The target was a Mov34/MPN/PAD-1 family protein from Bacillaceae: MRNNKLTLIQVAHDELLEHCRSELPYEACGIVSGVNNTVISVWKLKNEIKSEKRYFVSKETVQQIFSEISCKGEDVLGIYHSHPKTSPVPSKFDLMNHPYQQVKMIIVSLKRKEPVIKCYEIVNQKFLETTLIVN

The starting binder was this nanobody, numbered sequentially along its chain: QVQLQESGGGLVQAGGSLRLSCAVSGITISDYIMYWYRQAPGKQRELVAIIYDDGDVYYADSAKGRFTISRDNTKNTVYLQMDNLKPEDTAVYYCNARAYGLDYWGQGTQVTVSS

In silico complex, binder last:
Amino acid sequence: MRNNKLTLIQVAHDELLEHCRSELPYEACGIVSGVNNTVISVWKLKNEIKSEKRYFVSKETVQQIFSEISCKGEDVLGIYHSHPKTSPVPSKFDLMNHPYQQVKMIIVSLKRKEPVIKCYEIVNQKFLETTLIVN
Amino acid sequence: QVQLQESGGGLVQAGGSLRLSCAVSGITISDYIMYWYRQAPGKQRELVAIIYDDGDVYYADSAKGRFTISRDNTKNTVYLQMDNLKPEDTAVYYCNARAYGLDYWGQGTQVTVSS
């Protein structure tokens, strides 16, 4: 099996979930950053539309956050969004909307009482689930 | 190679209507998420409307009930019907196409609404 994984420290995992819950019933979105495939920072974004099934963030906002991540000496590791009512499987829209193939897609499903977080690599308009570890 | 050309702007009295067009070449609009944005002098560019690849639509609060986004896939053209125009709608209006990390912009068309 490929050694293709993403690790979230517990604080980052908890912050990501709290953000996604706080935006219900709408989709939340944000960026995660860190070093050596370990997420240590969560960058919450305001979803610029009120939608339960889609998100939008301006190019200018994303570019500003990428600049801040670089100044912190971290790498952009993933872009996350939530699925308030659906499984953590990427939709066609999620694939179209994902801006960078080298950046993982993280989906937080709040469909069930216990949240489910999945991580994906996006290749050629398709997705491949990668291992997600919480430490 | 990819070109988005807006047209249909102009001067109109408050309460009037305009229909903007975005003629697209070099890509097929049904493969993209299509946007209308606007920018008034001295202000940040703001989202007006979205039409998704499946035909679903979204409107910013400032546009709801007055503006209608649509497309004609056979003409490869996106439209913005603007009704009951107000002086606050005065801006340059831009068409934008995005998908899979690609991002294309038109050069804009001026809309001026007189009181």
């Amino acid at each position: 099996m490929r050694n293709n994984k993403l690790t979230l420290i517990q604080v980052a995992h908890d912050e990501l979930l709290e953000h996604c819950r706080s935006e219900l019933p709408y989709e939340a979105c944000g960026i995660v950053s860190g070093v050596n495939n370990t997420v240590i920072s969560v960058w919450k974004l305001k979803n610029e539309i009120k939608s339960e099934k889609r998100y939008f963030v301006s190019k200018e906002t994303v570019q500003q956050i990428f600049s801040e991540i670089s100044c912190k000496g971290e790498d952009v590791l993933g872009i996350y969004h939530s699925h308030p009512k659906t499984s953590p499987v990427p939709s066609k829209f999620d694939l179209m909307n994902h801006p960078y193939q080298q950046v993982k897609m993280i989906i937080v499903s709040l469909k069930r009482k216990e949240p489910v977080i999945k991580c994906y690599e996006i290749v050629n308009q398709k997705f491949l689930e990668t291992t997600l570890i919480v430490n | 190679q990819v070109q988005l050309q807006e047209s249909g702007g102009g001067l109109v009295q408050a309460g009037g209507s305009l229909r903007l067009s975005c003629a697209v070449s070099g890509i097929t609009i049904s493969d993209y998420i299509m946007y209308w944005y606007r920018q008034a002098p001295g202000k940040q560019r703001e989202l007006v409307a979205i039409i998704y690849d499946d035909g679903d639509v979204y409107y910013a609060d400032s546009a709801k009930g007055r503006f209608t986004i649509s497309r004609d896939n056979t003409k490869n053209t996106v439209y913005l019907q603007m009704d009951n125009l107000k002086p606050e709608d005065t801006a340059v209006y831009y068409c934008n196409a995005r998908a899979y990390g690609l991002d294309y912009w038109g050069q804009g068309t001026q809309v001026t609404v007189s009181s």

All structures and binding outcomes here came from computation, not experiment.

The first step, p.Asp53Glu, was predicted to be about neutral for binding, so the starting design remained the running best. In the binder's CDR2 loop, Asp53 had formed a salt bridge with target Lys92 and rested against target Met96. The longer glutamate kept only the Met96 contact, and binder Tyr37 lost touch with target Phe56. Retaining the negative charge may have softened these losses.

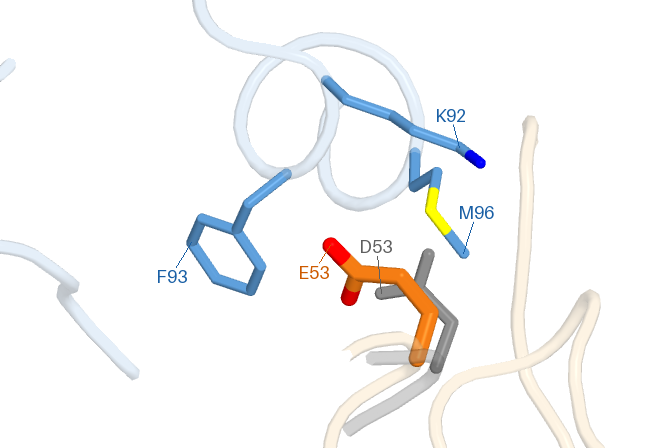
The p.Asp53Glu change is shown with the old side chain in gray, the new in orange, and target Lys92, Phe93 and Met96 in blue. Dashes in these pictures mark polar contacts in a single prediction; the discussion ignores those that don't recur across predictions.

When introduced into CDR2, p.Tyr52Lys greatly impaired predicted binding and was dropped. The tyrosine had lain against target Arg54 and Phe93, whereas the variant could not be placed reliably. Lysine removed a flat ring and brought a positive charge near an arginine, either of which could have hurt.

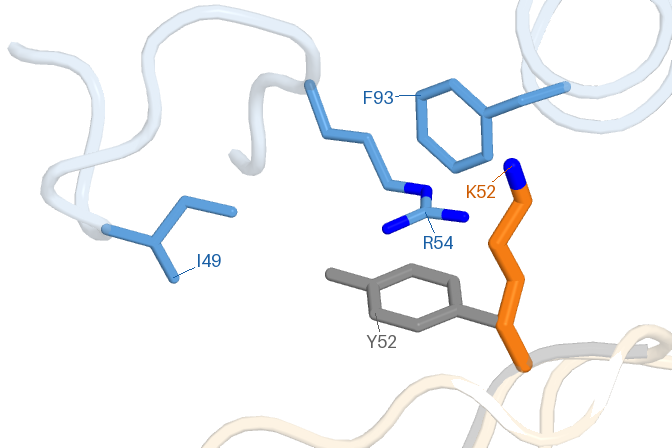
The p.Tyr52Lys variant is laid onto the earlier pose, beside target Ile49, Arg54 and Phe93.

With p.Tyr100Lys in CDR3, the binder's hold was expected to loosen sharply. Tyr100 had contacted target Leu95, Met96 and Gln125, its backbone hydrogen-bonded to that of Met96. No trustworthy arrangement emerged for lysine, whose slender, charged side chain was probably poor cover for this largely nonpolar patch. Tyrosine stayed.

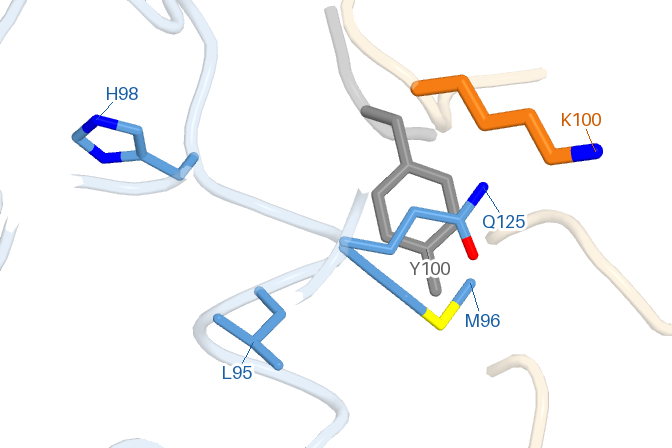
The p.Tyr100Lys variant is overlaid on the earlier pose, with target Leu95, Met96, His98 and Gln125.

The next step tried p.Ala99Gly, and modelled binding dropped steeply. Ala99, in CDR3, had only grazed target Met96, and the variant's position was uncertain, so contacts did not explain the loss. Glycine allows more backbone freedom and may have unsettled the loop carrying Tyr100. The change was discarded.

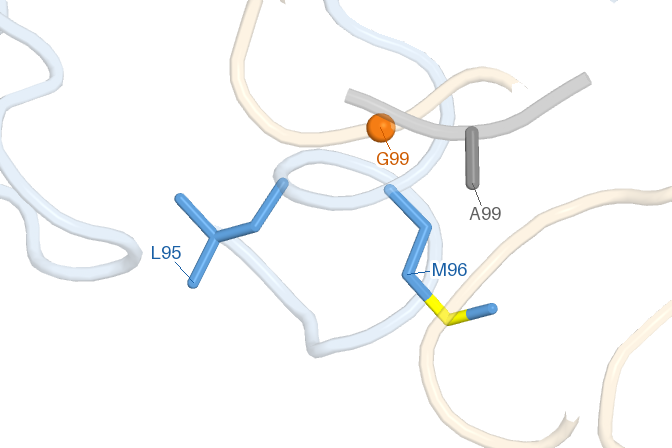
The p.Ala99Gly site appears with target Leu95 and Met96.

Against the running best, p.Tyr100Val was predicted to make a far poorer binder and was set aside. The complex could no longer be modelled with confidence. Valine is nonpolar but short and branched, and probably could not span target Leu95, Met96 and Gln125 as the ring had.

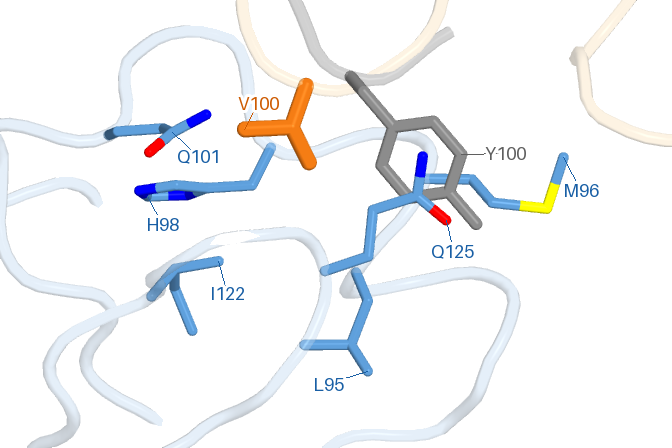
Target residues around p.Tyr100Val include Leu95, Met96 and Gln125.

As far as predicted binding went, p.Ile50Pro was roughly neutral and was not adopted. Ile50, in CDR2, had only brushed target Ile49, and proline made no consistent contact. This side chain apparently contributed little to the interface.

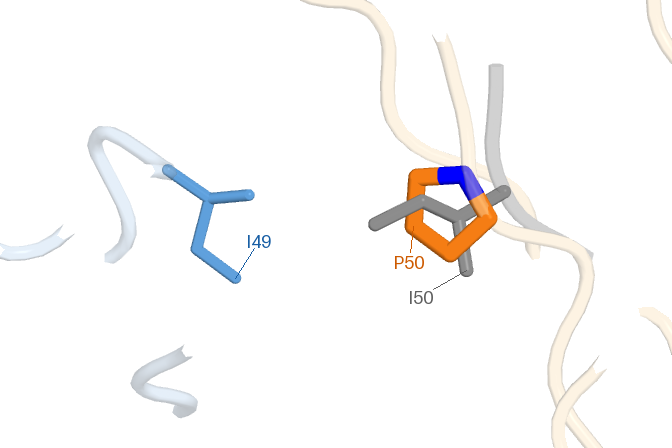
The p.Ile50Pro site is shown beside target Ile49.

Relative to the running best, p.Tyr52Phe was predicted to benefit binding, and it was carried forward. Phenylalanine kept the contacts with target Arg54 and Phe93. Elsewhere, binder Tyr58 gained a hydrogen bond to the backbone of target Glu48, while binder Tyr37 parted from target Phe56. Together with the lysine result, this suggested that the site favored an aromatic ring, which can lie against both arginine and phenylalanine, and had no need of the hydroxyl.

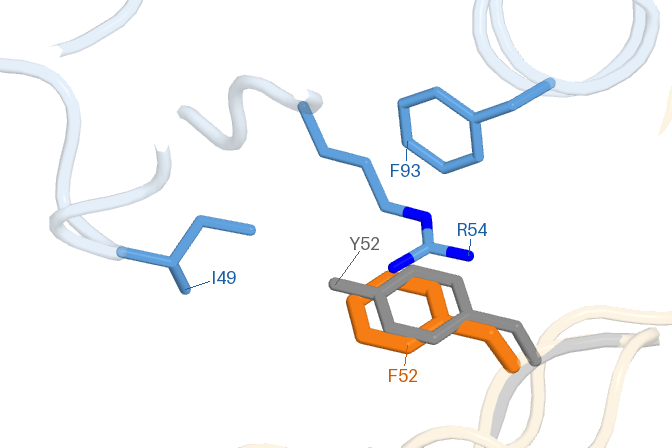
Target Ile49, Arg54 and Phe93 are drawn around p.Tyr52Phe.

Introduced into this new running best, p.Tyr58Lys severely impaired computed binding and was rejected. In CDR2, Tyr58 had leaned on target Ile49 besides bonding to the Glu48 backbone. Lysine did neither and merely skimmed target Lys50, where like charges may have added to the cost.

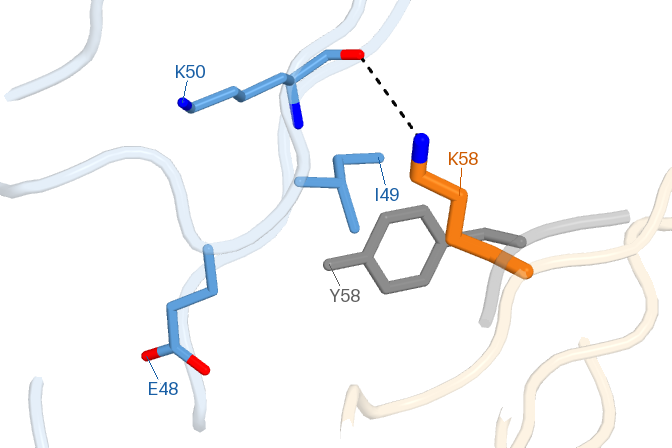
The p.Tyr58Lys change appears with target Glu48, Ile49 and Lys50.

With p.Asp31Pro in CDR1, the predicted hold loosened greatly, so aspartate stayed. Asp31 had made only glancing contact with target Met96, too little to explain why the variant lacked a dependable pose. Proline restricts the backbone and may have distorted the loop.

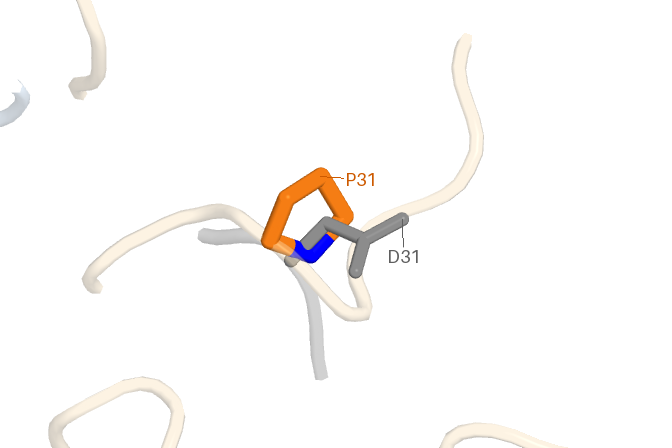
The p.Asp31Pro site is shown with no target residue close enough to draw.

Another step tried p.Ile33Trp, also in CDR1, and modelled binding fell far below the running best. Ile33 had nestled against target Phe93 and Met96, but the tryptophan variant found no convincing fit. Its bulky double ring probably crowded a space suited to isoleucine, which was retained.

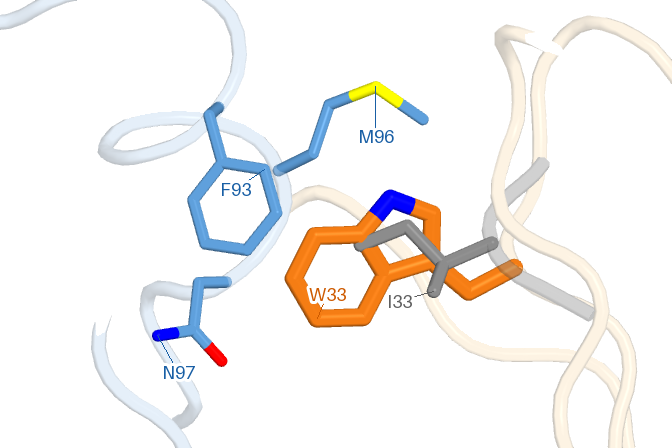
Target Phe93, Met96 and Asn97 are shown near p.Ile33Trp.

Against the running best, p.Tyr100Ile was predicted to leave a much weaker binder and was dropped. Tyrosine's contacts with target Leu95, Met96 and Gln125 gave way to an uncertain placement. As with valine, nonpolar character alone seemed unable to replace a broad ring.

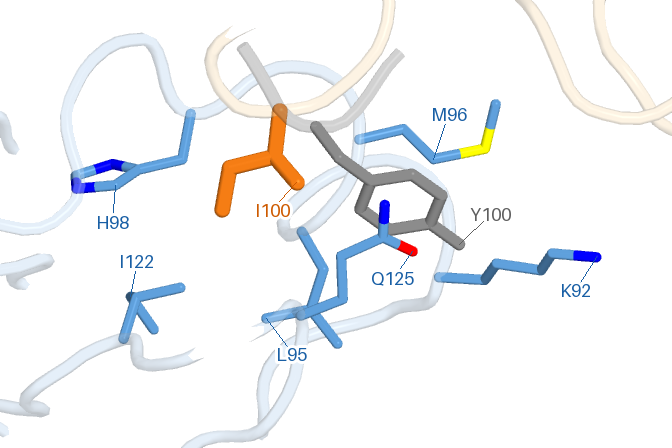
The p.Tyr100Ile site is drawn among target residues including Leu95, Met96 and Gln125.

For predicted binding, p.Tyr100His was detrimental, though less so than the earlier replacements there. Histidine preserved the contacts with target Met96 and Gln125 and the backbone bond to Met96, and added hydrogen bonds to Gln125 and the Leu95 backbone. However, it no longer packed against Leu95, and binder Ile33 lost contact with Met96. A smaller, more polar ring seemed only a partial substitute despite its extra bonds, and tyrosine was kept.

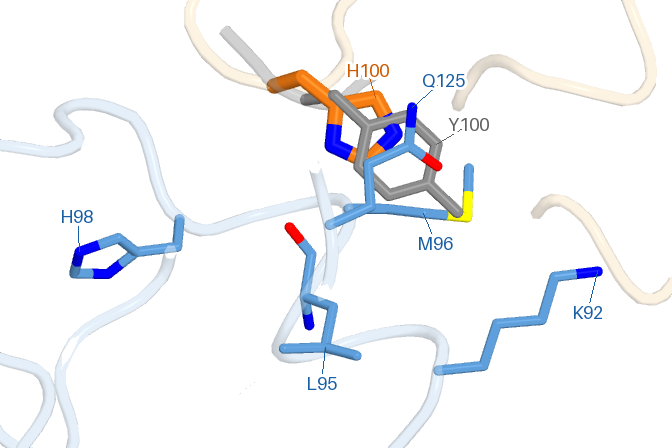
Target residues near p.Tyr100His include Leu95, Met96 and Gln125.

The p.Asp53Asn change was computed to harm binding relative to the running best and was not kept. Asparagine, similar in size but uncharged, stayed against target Met96 and lost the salt bridge to Lys92. Glutamate had also lost that bridge, in the starting design, at no evident cost, so negative charge near Lys92 may have mattered more than the exact pairing.

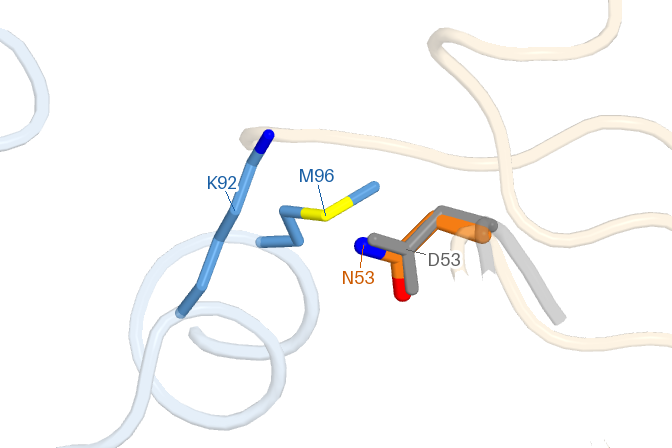
The p.Asp53Asn change is shown with target Lys92 and Met96.

When introduced into CDR3, p.Ala99Tyr greatly impaired predicted binding and was discarded. Alanine had scarcely reached target Met96, and the variant could not be positioned with any certainty. Since glycine had also fared badly, this position perhaps needed a residue that was small without being too flexible.

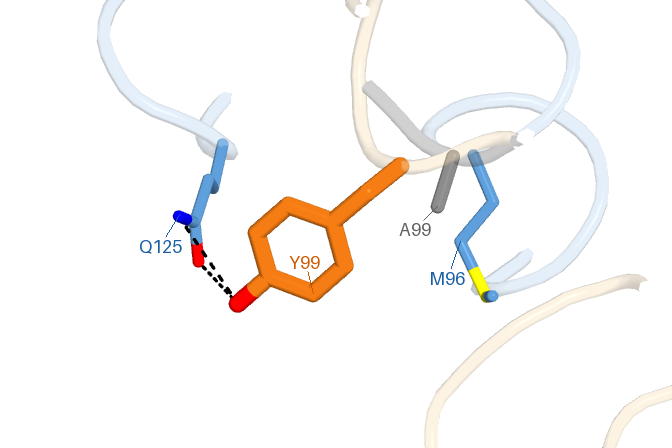
Target Met96 and Gln125 appear beside p.Ala99Tyr.

With p.Asp53Tyr present, the binder's hold was expected to weaken greatly, and aspartate again stayed. Tyrosine lay against target Lys92, Phe93 and Met96 and hydrogen-bonded to the Phe93 backbone. But the salt bridge disappeared, as did the bond from binder Tyr58 to target Glu48. Broader contact apparently could not make up for the missing charge and that disturbance.

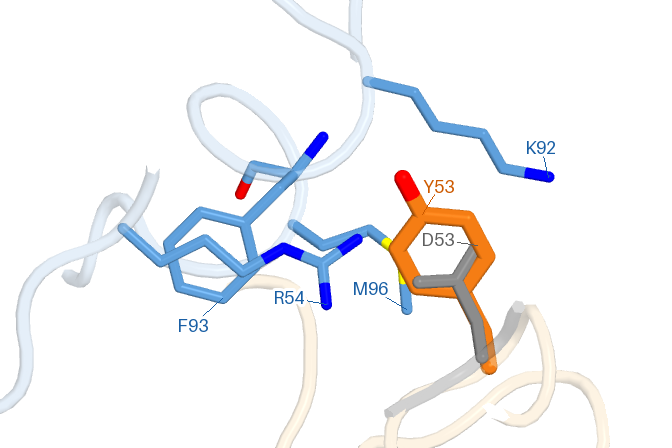
The p.Asp53Tyr site is drawn with target Arg54, Lys92, Phe93 and Met96.

The following step tried p.Tyr58Trp; modelled binding rose, and the change joined p.Tyr52Phe in the running best. Tryptophan remained against target Ile49 and hydrogen-bonded to its backbone instead of that of Glu48. Binder Asp56 also regained a salt bridge to target Lys53, seen in the starting design. Unlike lysine, tryptophan combined an aromatic face with a hydrogen-bond donor, which plausibly suited this target loop.

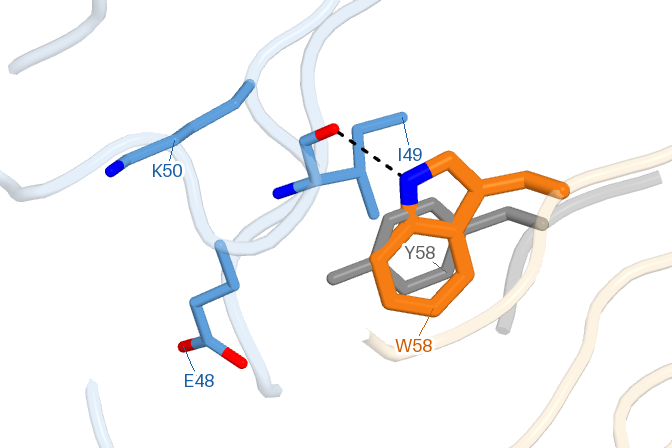
Target Glu48, Ile49 and Lys50 are shown around p.Tyr58Trp.

Against that running best, p.Gly101Thr was predicted to make a better binder and was kept. In CDR3, Gly101 had only brushed target Met96, His98 and Pro99, whereas threonine settled against Pro99. Its side chain probably supplied packing surface that glycine lacked, and may also have steadied the loop.

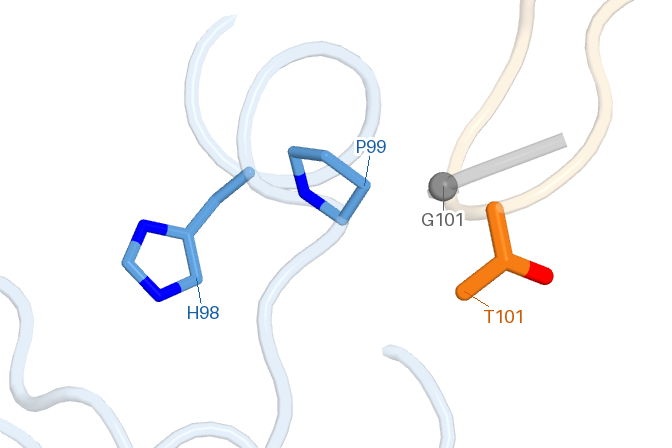
The p.Gly101Thr change appears with target His98 and Pro99.

The best design overall carried p.Tyr52Phe/p.Tyr58Trp/p.Gly101Thr and was predicted to bind far better than the start, with a confidently modelled interface. Its sequence was: QVQLQESGGGLVQAGGSLRLSCAVSGITISDYIMYWYRQAPGKQRELVAIIFDDGDVWYADSAKGRFTISRDNTKNTVYLQMDNLKPEDTAVYYCNARAYTLDYWGQGTQVTVSS

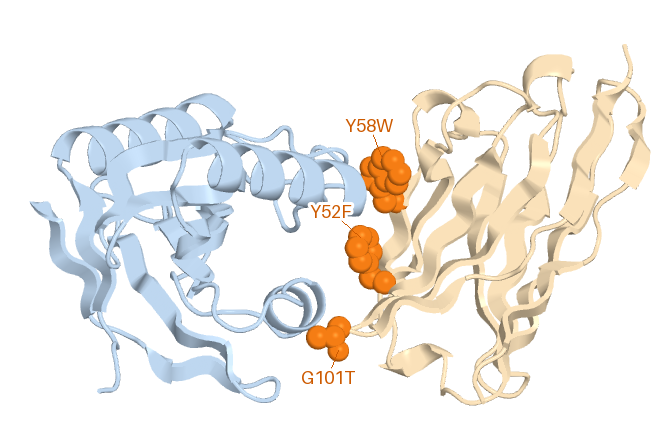
The whole final complex is shown with the target in pale blue, the binder in pale orange, and side chains differing from the start as orange spheres.

For this target, the predictions favored aromatic binder residues at three sites: phenylalanine at 52 against target Arg54 and Phe93, tryptophan at 58 against Ile49, and tyrosine at 100 across Leu95, Met96 and Gln125. They also favored isoleucine at 33, alanine at 99, threonine at 101, and a negative charge at 53 near target Lys92. Binder Tyr35 and Leu47 covered target Phe56, while salt bridges joined binder Asp54 to target Arg54, binder Asp56 to target Lys53 and Arg54, and binder Asp103 to target Lys59, although none of these binder positions was varied. The predictions argued against replacing the rings at 52, 58 or 100 with lysine, shrinking Tyr100, adding bulky rings at 33 or 99, removing the charge at 53, and placing proline at 31 or glycine at 99.